A methionine at the very start of the chain marks one end of our site, beside a stretch of beta strands and loops. The target is a bacterial DapH/DapD/GlmU-related protein, possibly just one domain of it, and the design is an 81-residue minibinder. Every structure here is a model, and computation, not measurement, decides whether a change strengthens, weakens or preserves binding.

Here is the target: MLIGPRTRIFTTNHALDPDERAAGACMARPVRIGDQVWIGGSVVINPGVSIGDGAVIGSGSVVTSDQPARSVAAGVPARVLREITDRDRTGWPS

And here is the starting binder: GPLPDDHLAVLIFLDKNGNPVAVKEEPADPDGEAEVGADDPNASRLIVYLRKFLPKLPANPKTPAEAKKVGQANLAAIARQ

Structure prediction before any mutation:
């Protein structure tokens, strides 16, 4: 996996209800990064997100939901832009 | 002094089969934020979680056998939550 600089991973959410938040309510949710993932720089990954094998996340993105395997996503919030297919192969290194 | 458990994240580095190969603690912001910029050359997958919600285990195990043992214990703890 490749993860660019300044990328931050969050693993907790505070409660949305303000009284519960004032009482200290929070939920911890693991972040899971799959095989052969490429995450750019300055990406934010929200709690509980799973990034599928072979996914690419553009720099500066905020990832708020699970990312499909072999997808390219970017933006705030990140959106899947397209699937990675055999047409993306370059023959490197050969 | 040392950072409290709610200012530490645990990074569990896994091989392609899901076996732990390294475990690291990194500084986190109070809300469980961790800056992740380093790869492990033997790692294919990564799981990140807040130290506060994990059992007290040795940090940064130095051998593959210790990394596997500590990593498996941390994964089991995450699965119970």
């Amino acid at each position: 996996m490749l993860i660019g600089p300044r990328t931050r991973i969050f693993t907790t959410n505070h409660a949305l209800d303000p009284d519960e938040r004032a009482a200290g309510a929070c939920m911890a949710r693991p972040v899971r990064i799959g095989d052969q993932v490429w995450i750019g720089g300055s990406v934010v990954i929200n709690p509980g997100v799973s990034i599928g094998d072979g996914a690419v996340i553009g720099s500066g993105s905020v990832v708020t939901s699970d990312q499909p395997a072999r997808s390219v996503a970017a933006g705030v919030p990140a959106r899947v832009l397209r699937e990675i297919t055999d047409r993306d192969r370059t023959g490197w290194p050969s | 002094g040392p950072l409290p458990d709610d200012h530490l994240a645990v990074l569990i580095f896994l091989d392609k089969n899901g076996n732990p190969v390294a475990v690291k603690e990194e500084p986190a912001d109070p809300d469980g934020e961790a800056e992740v910029g380093a790869d492990d050359p033997n790692a294919s997958r990564l799981i990140v979680y807040l130290r506060k919600f994990l059992p007290k285990l040795p940090a940064n195990p130095k051998t593959p056998a210790e990394a596997k043992k500590v990593g498996q214990a941390n994964l089991a703890a995450i699965a119970r939550q």

The binder's third strand pairs with the target's backbone around Ile9, and its fourth strand pairs with the target's Val31 and Ile33. Mutations are always in the binder, and each mutant is built on and compared with the reference, our best design so far.

We begin with Glu33 to Gln, Arg45 to Ile and Leu46 to Glu, which are predicted to destabilize the complex greatly. No reliable pose emerges, so we can only infer why. Isoleucine cannot replace Arg45's salt bridge to the target's Asp53, and glutamate puts a charge where Leu46 lay against the target's hydrophobic Met1 and Ile33.

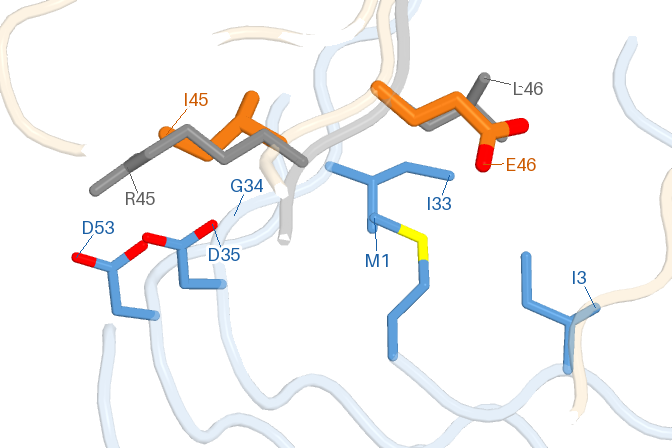
Arg45 to Ile and Leu46 to Glu near the target's Met1, Ile33 and Asp53, with old side chains gray, new ones orange and target residues blue. Here and below, any dashes link polar atoms that lie close in one sampled model; the text follows the consensus of the predictions, so the two can differ.

With Asp39 to Tyr, Ser44 to Tyr, Arg45 to Tyr and Leu50 to Asn, predicted affinity falls. Tyr44 and Asn50 add backbone hydrogen bonds with the target's Asp35 and Thr11, respectively. But Tyr45 cannot form the salt bridge, and the binder's Phe13 leaves the target's Met1, losses that may outweigh the new bonds.

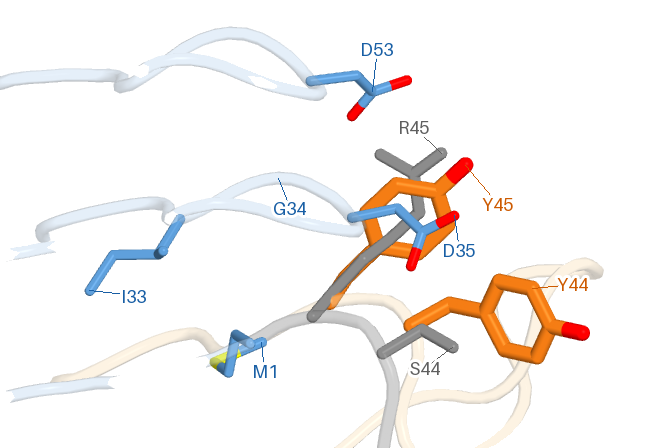
Arg45 to Tyr and Ser44 to Tyr, with the target's Gly34, Asp35 and Asp53.

Now take Lys16 to Arg, Ala34 to Val and Asp39 to Pro: the modelled binder holds on more tightly. Arg16 forms a salt bridge with the target's Asp35, which lysine only grazed. Pro39 settles against the target's Met1 and Ile3, a greasy patch where aspartate made no lasting contact, and Val34 keeps the backbone pairing with the target's Ile9. We cannot divide the credit, and all three enter the new reference.

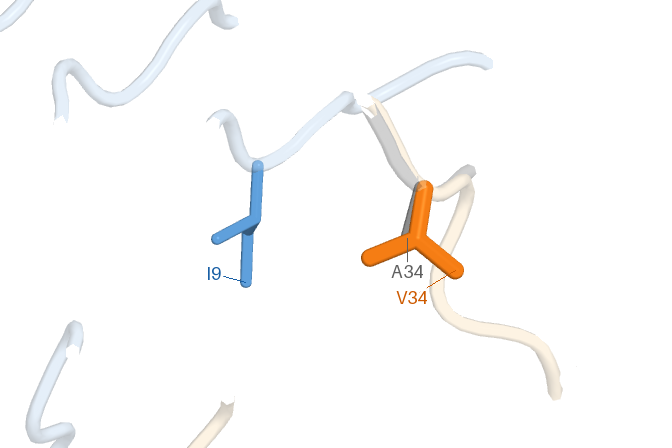
Ala34 to Val beside the target's Ile9.

For Gly32 to Ala, Glu35 to Ser, Pro39 to Thr and Leu46 to Phe, the expected effect on affinity is detrimental. Phe46 reaches further, to the target's Ile3 and Ile9, and Ala32 rests on its Thr11. However, Ser35 reduces a salt bridge with the target's Arg8 to a hydrogen bond, and Thr39 loses the target's Ile3. The extra packing apparently does not compensate.

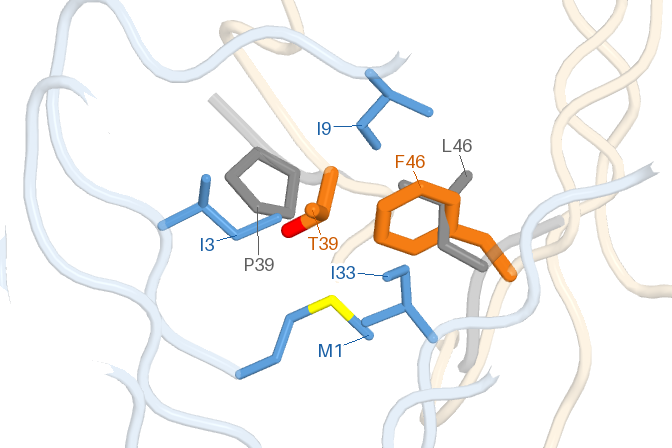
Leu46 to Phe and Pro39 to Thr, with the target's Met1, Ile3, Ile9 and Ile33.

Asp31 to Asn, Arg45 to Gln and Leu46 to Ile amount to a large predicted loss for binding. Asn31 keeps the hydrogen bond to the target's His14, but Gln45 trades its salt bridge for a hydrogen bond to the target's Arg32. Ile46 stays paired with the backbone of the target's Ile33 yet stops packing against it, perhaps because it branches too near its own backbone.

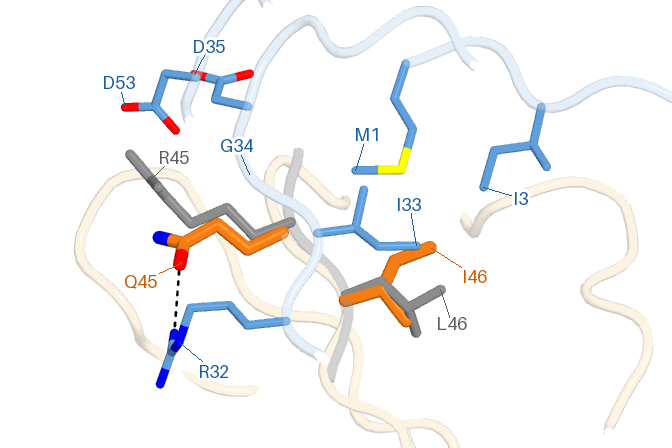
Leu46 to Ile and Arg45 to Gln, with the target's Met1, Arg32, Ile33 and Asp53.

Glu33 to Arg, Val34 to Tyr and Tyr49 to Glu appear, in the model, highly detrimental. Arg33 sets a positive charge beside the target's Arg8, where glutamate made a salt bridge, and Tyr34 loses the backbone pairing with the target's Ile9. The old ring at 49 covered the target's Ala28, Arg29 and Pro30, while glutamate holds only the proline.

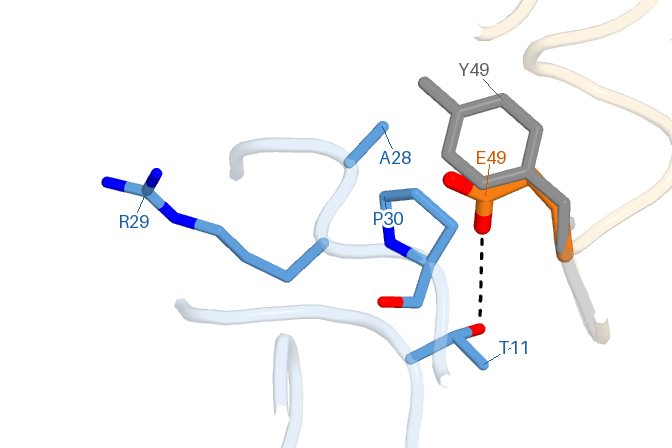
Tyr49 to Glu, with the target's Ala28, Arg29 and Pro30.

His7 to Arg, Leu46 to Met, Leu50 to Pro and Asn60 to Asp are computed to stabilize the complex. Met46 preserves leucine's contacts, while Pro50 nestles against the target's Thr11, Thr12 and Ala28, which leucine merely brushed. That snugger fit is a plausible cause, though it is not tested alone. Positions 7 and 60 make no steady contact, and all four mutations carry forward into the reference.

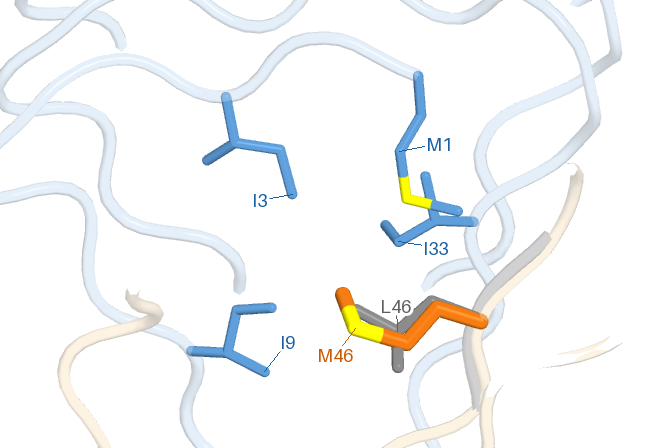
Leu46 to Met among the target's Met1, Ile3, Ile9 and Ile33.

The mutant with Arg16 to Gln, Glu33 to Leu and Glu35 to Lys has about the same predicted affinity. The salt bridges to the target's Asp35 and Arg8 vanish, and Lys35 even brings like charges together. Leu33 still lies on the target's Arg8 and Phe10, and the binder's Gly32 pairs with the backbone of its Thr11. Those salt bridges seem dispensable here, but the reference stays.

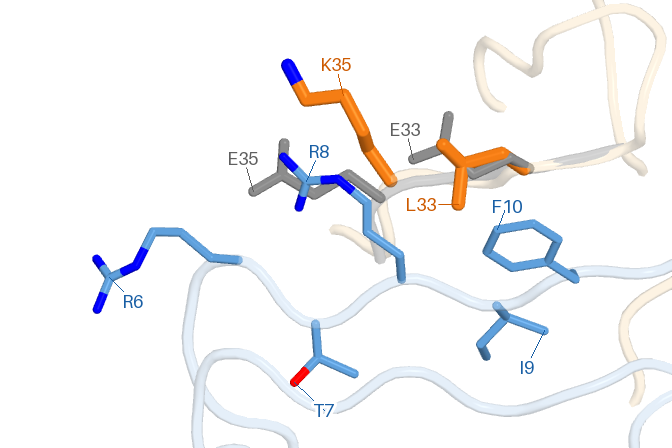
Glu33 to Leu and Glu35 to Lys, with the target's Arg6, Arg8 and Phe10.

Given Asp31 to Asn, Glu35 to Ala, Ser44 to Ile and Pro50 to Tyr, the binder is predicted to bind far more loosely. Tyr50 still touches the target's Thr12 and Ala28, but Asn31 lets go of its Thr12 and His14, and Ala35 no longer reaches its Arg6 or Arg8. Backbone bonds from the binder's Gly32 and Val36 also go, suggesting that this whole edge loosens.

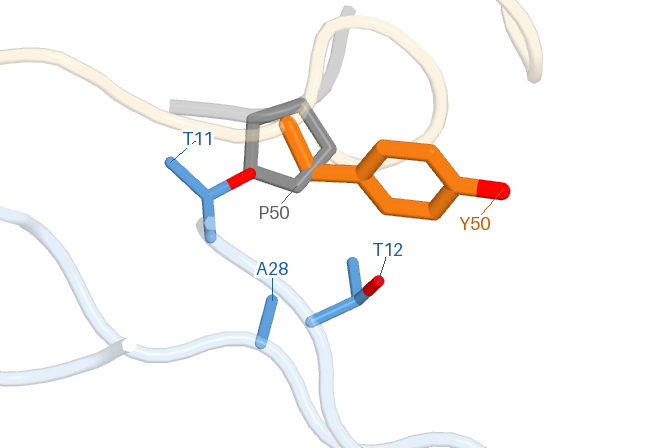
Pro50 to Tyr, with the target's Thr11, Thr12 and Ala28.

The computed effect of Arg16 to Lys, Ser44 to Leu, Tyr49 to Pro and Pro50 to Gly is severely harmful to affinity. No trustworthy pose remains to inspect. Proline at 49 removes both an aromatic ring and a backbone NH, and glycine at 50 has no side chain to pack, so the fourth strand may lose its hold.

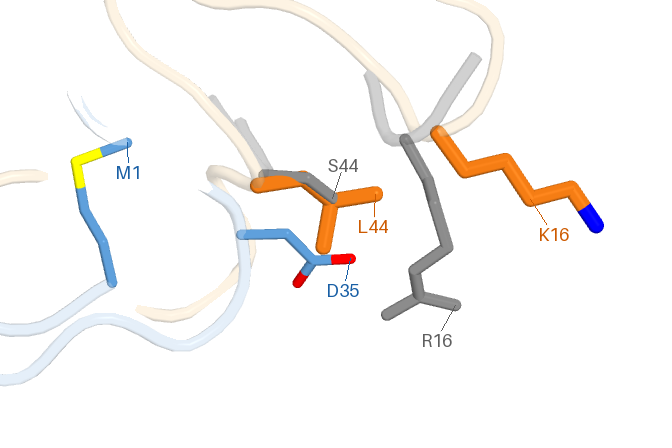
Ser44 to Leu and Arg16 to Lys, with the target's Met1 and Asp35.

Val34 to Lys, Ser44 to Arg and Val48 to His come out as a major loss for modelled binding. Arg44 gains a salt bridge to the target's Asp35, and His48 keeps valine's contacts, though it puts a polar ring against the target's Ile9. Lys34 abandons that isoleucine, and the binder's Asp31 loses its bonds to the target's Thr12 and His14. Disrupted strand pairing is a likely culprit.

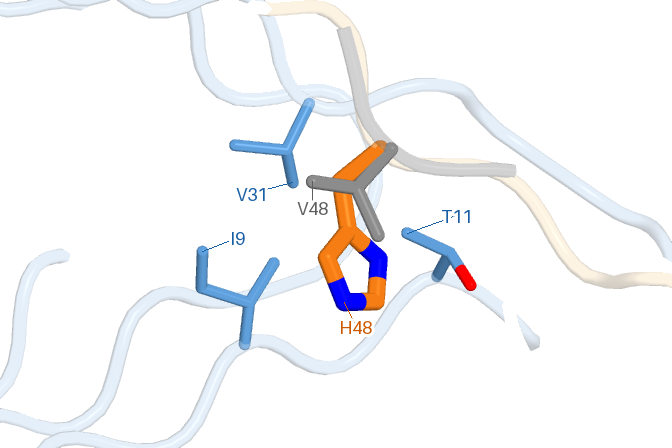
Val48 to His, with the target's Ile9, Thr11 and Val31.

Pro50 to Ser, Phe53 to Tyr and Ala76 to Glu appear inconsequential for predicted binding, so we keep the reference. Tyr53 sits on the target's Ala28 as phenylalanine did, and Glu76 makes no steady contact. Ser50 only skims the surface that proline covered, which cautions us against crediting proline's packing too heavily.

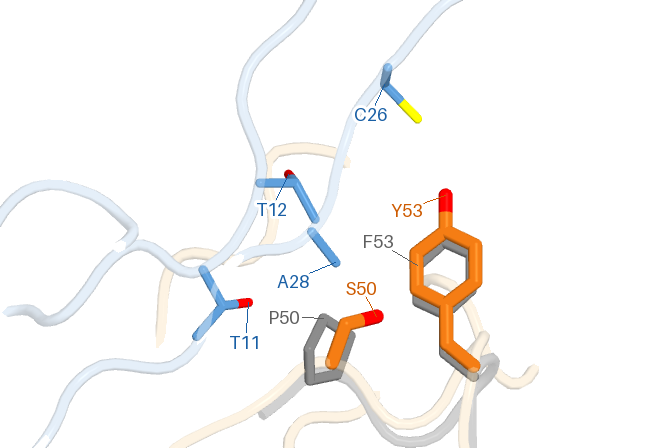
Pro50 to Ser and Phe53 to Tyr, with the target's Thr11, Thr12 and Ala28.

Arg16 to Gln, Val36 to Glu, Lys52 to Asn and Phe53 to Leu are expected to destabilize the complex sharply. Gln16 still hydrogen-bonds to the target's Asp35, and Leu53 still meets its Ala28. Suspicion falls on Glu36, which gives up valine's backbone pairing with the target's Thr7 and packing on its Ile9, and brings a charge against its Ile3.

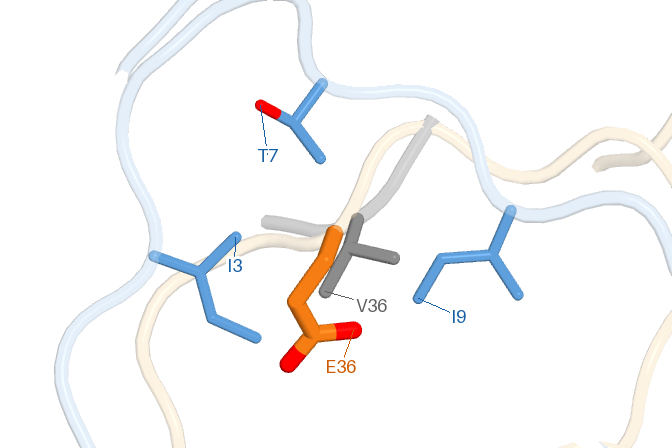
Val36 to Glu, with the target's Ile3, Thr7 and Ile9.

With Asp31 to Tyr, Val36 to Ser and Arg45 to His, predicted affinity drops steeply. Tyr31 leans on the target's Phe10 in place of bonding to its Thr12 and His14. Ser36, like the glutamate before it, loses the target's Thr7 and Ile9, and His45 makes no salt bridge. Both strands seem to suffer.

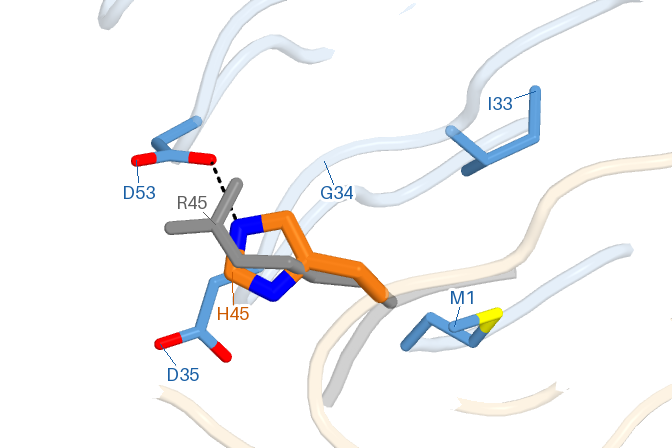
Arg45 to His, with the target's Gly34, Asp35 and Asp53.

After Arg16 to Ser, Asp31 to Asn and Glu35 to Tyr, the modelled binder holds more loosely. Ser16 and Tyr35 keep their partners, the target's Asp35 and Arg8, but without salt bridges, and Asn31 retains its hydrogen bonds while no longer packing on the target's His14. Since those salt bridges were spared earlier at no apparent cost, the contacts do not fully explain this.

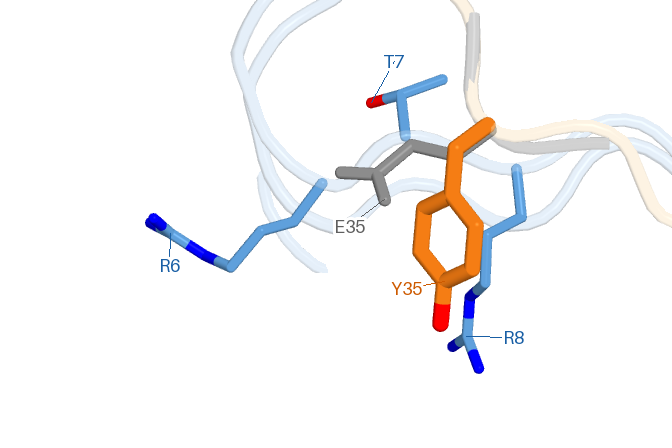
Glu35 to Tyr, with the target's Arg6, Thr7 and Arg8.

For Glu26 to Lys, Asp29 to Asn and Asn74 to His, the expected effect on affinity is beneficial. None of these positions touches the target steadily, before or after, and a little packing is even lost at the binder's Arg16 and Asp31. The binder becomes less negative, but the contacts offer no explanation. This mutant becomes the reference.

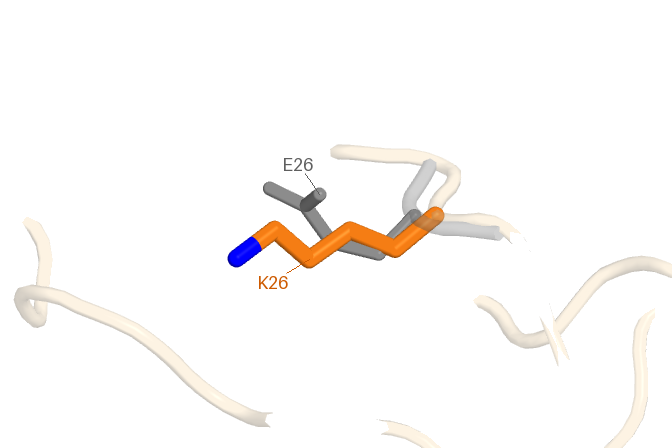
Glu26 to Lys, with no target residue close enough to draw.

Gly32 to Leu, Pro39 to Asp and Tyr49 to Pro are a heavy loss for predicted binding. The pose shifts, and Leu32 lands on the target's Ile9, giving up glycine's backbone bond to its Thr11. Asp39 leaves the target's Met1 and Ile3, Pro49 hardly reaches its Pro30, and the binder's Glu33 loses the target's Arg8 and Phe10.

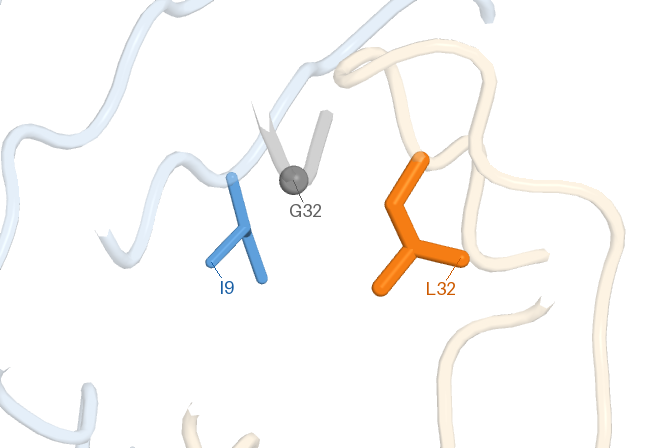
Gly32 to Leu near the target's Ile9, with the old binder laid onto the new pose.

Gly32 to Leu, Ser44 to Leu and Arg45 to Lys appear detrimental to computed binding. Lys45 preserves the salt bridge to the target's Asp53, and Leu44 stays on its Asp35. Again Leu32 loses the bond to the target's Thr11, and the binder's Asp31 replaces Glu33 at the target's Arg8. Leucine may be too bulky here, pushing the strand out of register.

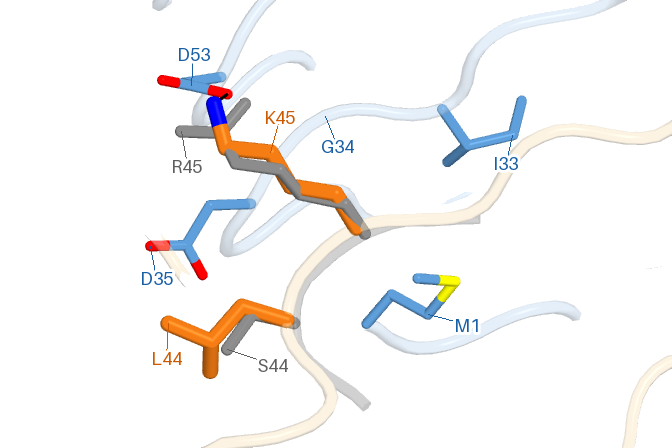
Arg45 to Lys and Ser44 to Leu, with the target's Gly34, Asp35 and Asp53.

Asp31 to Glu, Val34 to Ile and Ala43 to Arg are predicted to destabilize the complex greatly. Glu31 keeps aspartate's contacts and adds a hydrogen bond to the target's His14, while position 43 still only grazes its Met1. Ile34 remains paired with the target's Ile9 but stops packing on it. Such modest changes do not account for so large a drop.

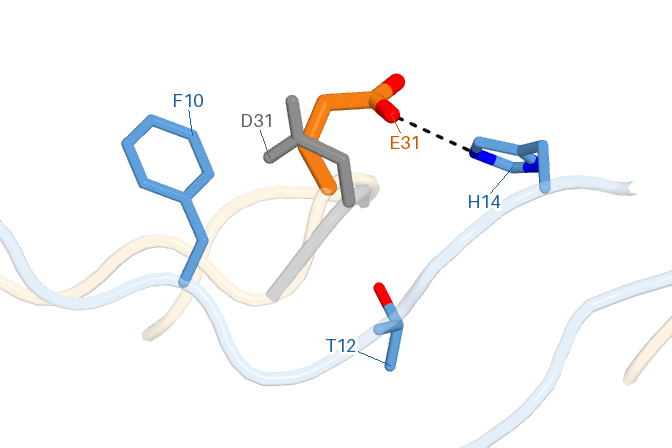
Asp31 to Glu, with the target's Phe10, Thr12 and His14.

Our best design therefore carries Arg7, Arg16, Lys26, Asn29, Val34, Pro39, Met46, Pro50, Asp60 and His74. Its interface is confidently modelled, and it is predicted to bind far better than the start.

Here is its sequence: GPLPDDRLAVLIFLDRNGNPVAVKEKPANPDGEVEVGAPDPNASRMIVYPRKFLPKLPADPKTPAEAKKVGQAHLAAIARQ

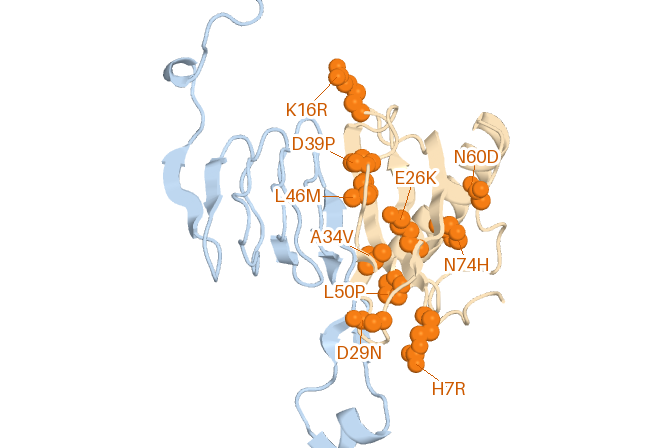
The final complex, target pale blue and binder pale orange, with side chains that differ from the start as orange spheres.

So what does this target want? Remembering that no mutation is tested alone, the predictions favor intact backbone pairing along both strands, with binder positions 34 and 36 meeting the target's Ile9 and Thr7, and 46 and 48 meeting its Ile33 and Val31. They favor valines at 34, 36 and 48 against the target's Ile9, proline at 39 and methionine at 46 against its Met1, and tyrosine at 49 over its Ala28 to Pro30. Position 50 suits compact proline or serine, and 53 suits phenylalanine or tyrosine.

Among polar contacts, they favor Asp31 by the target's Thr12 and Arg45 facing its Asp53, while the glutamates at 33 and 35, facing its Arg8, look more negotiable. They discourage bulk in place of Gly32, proline at 49, and charged side chains at 34, 36 or 46, where the target presents a hydrophobic surface.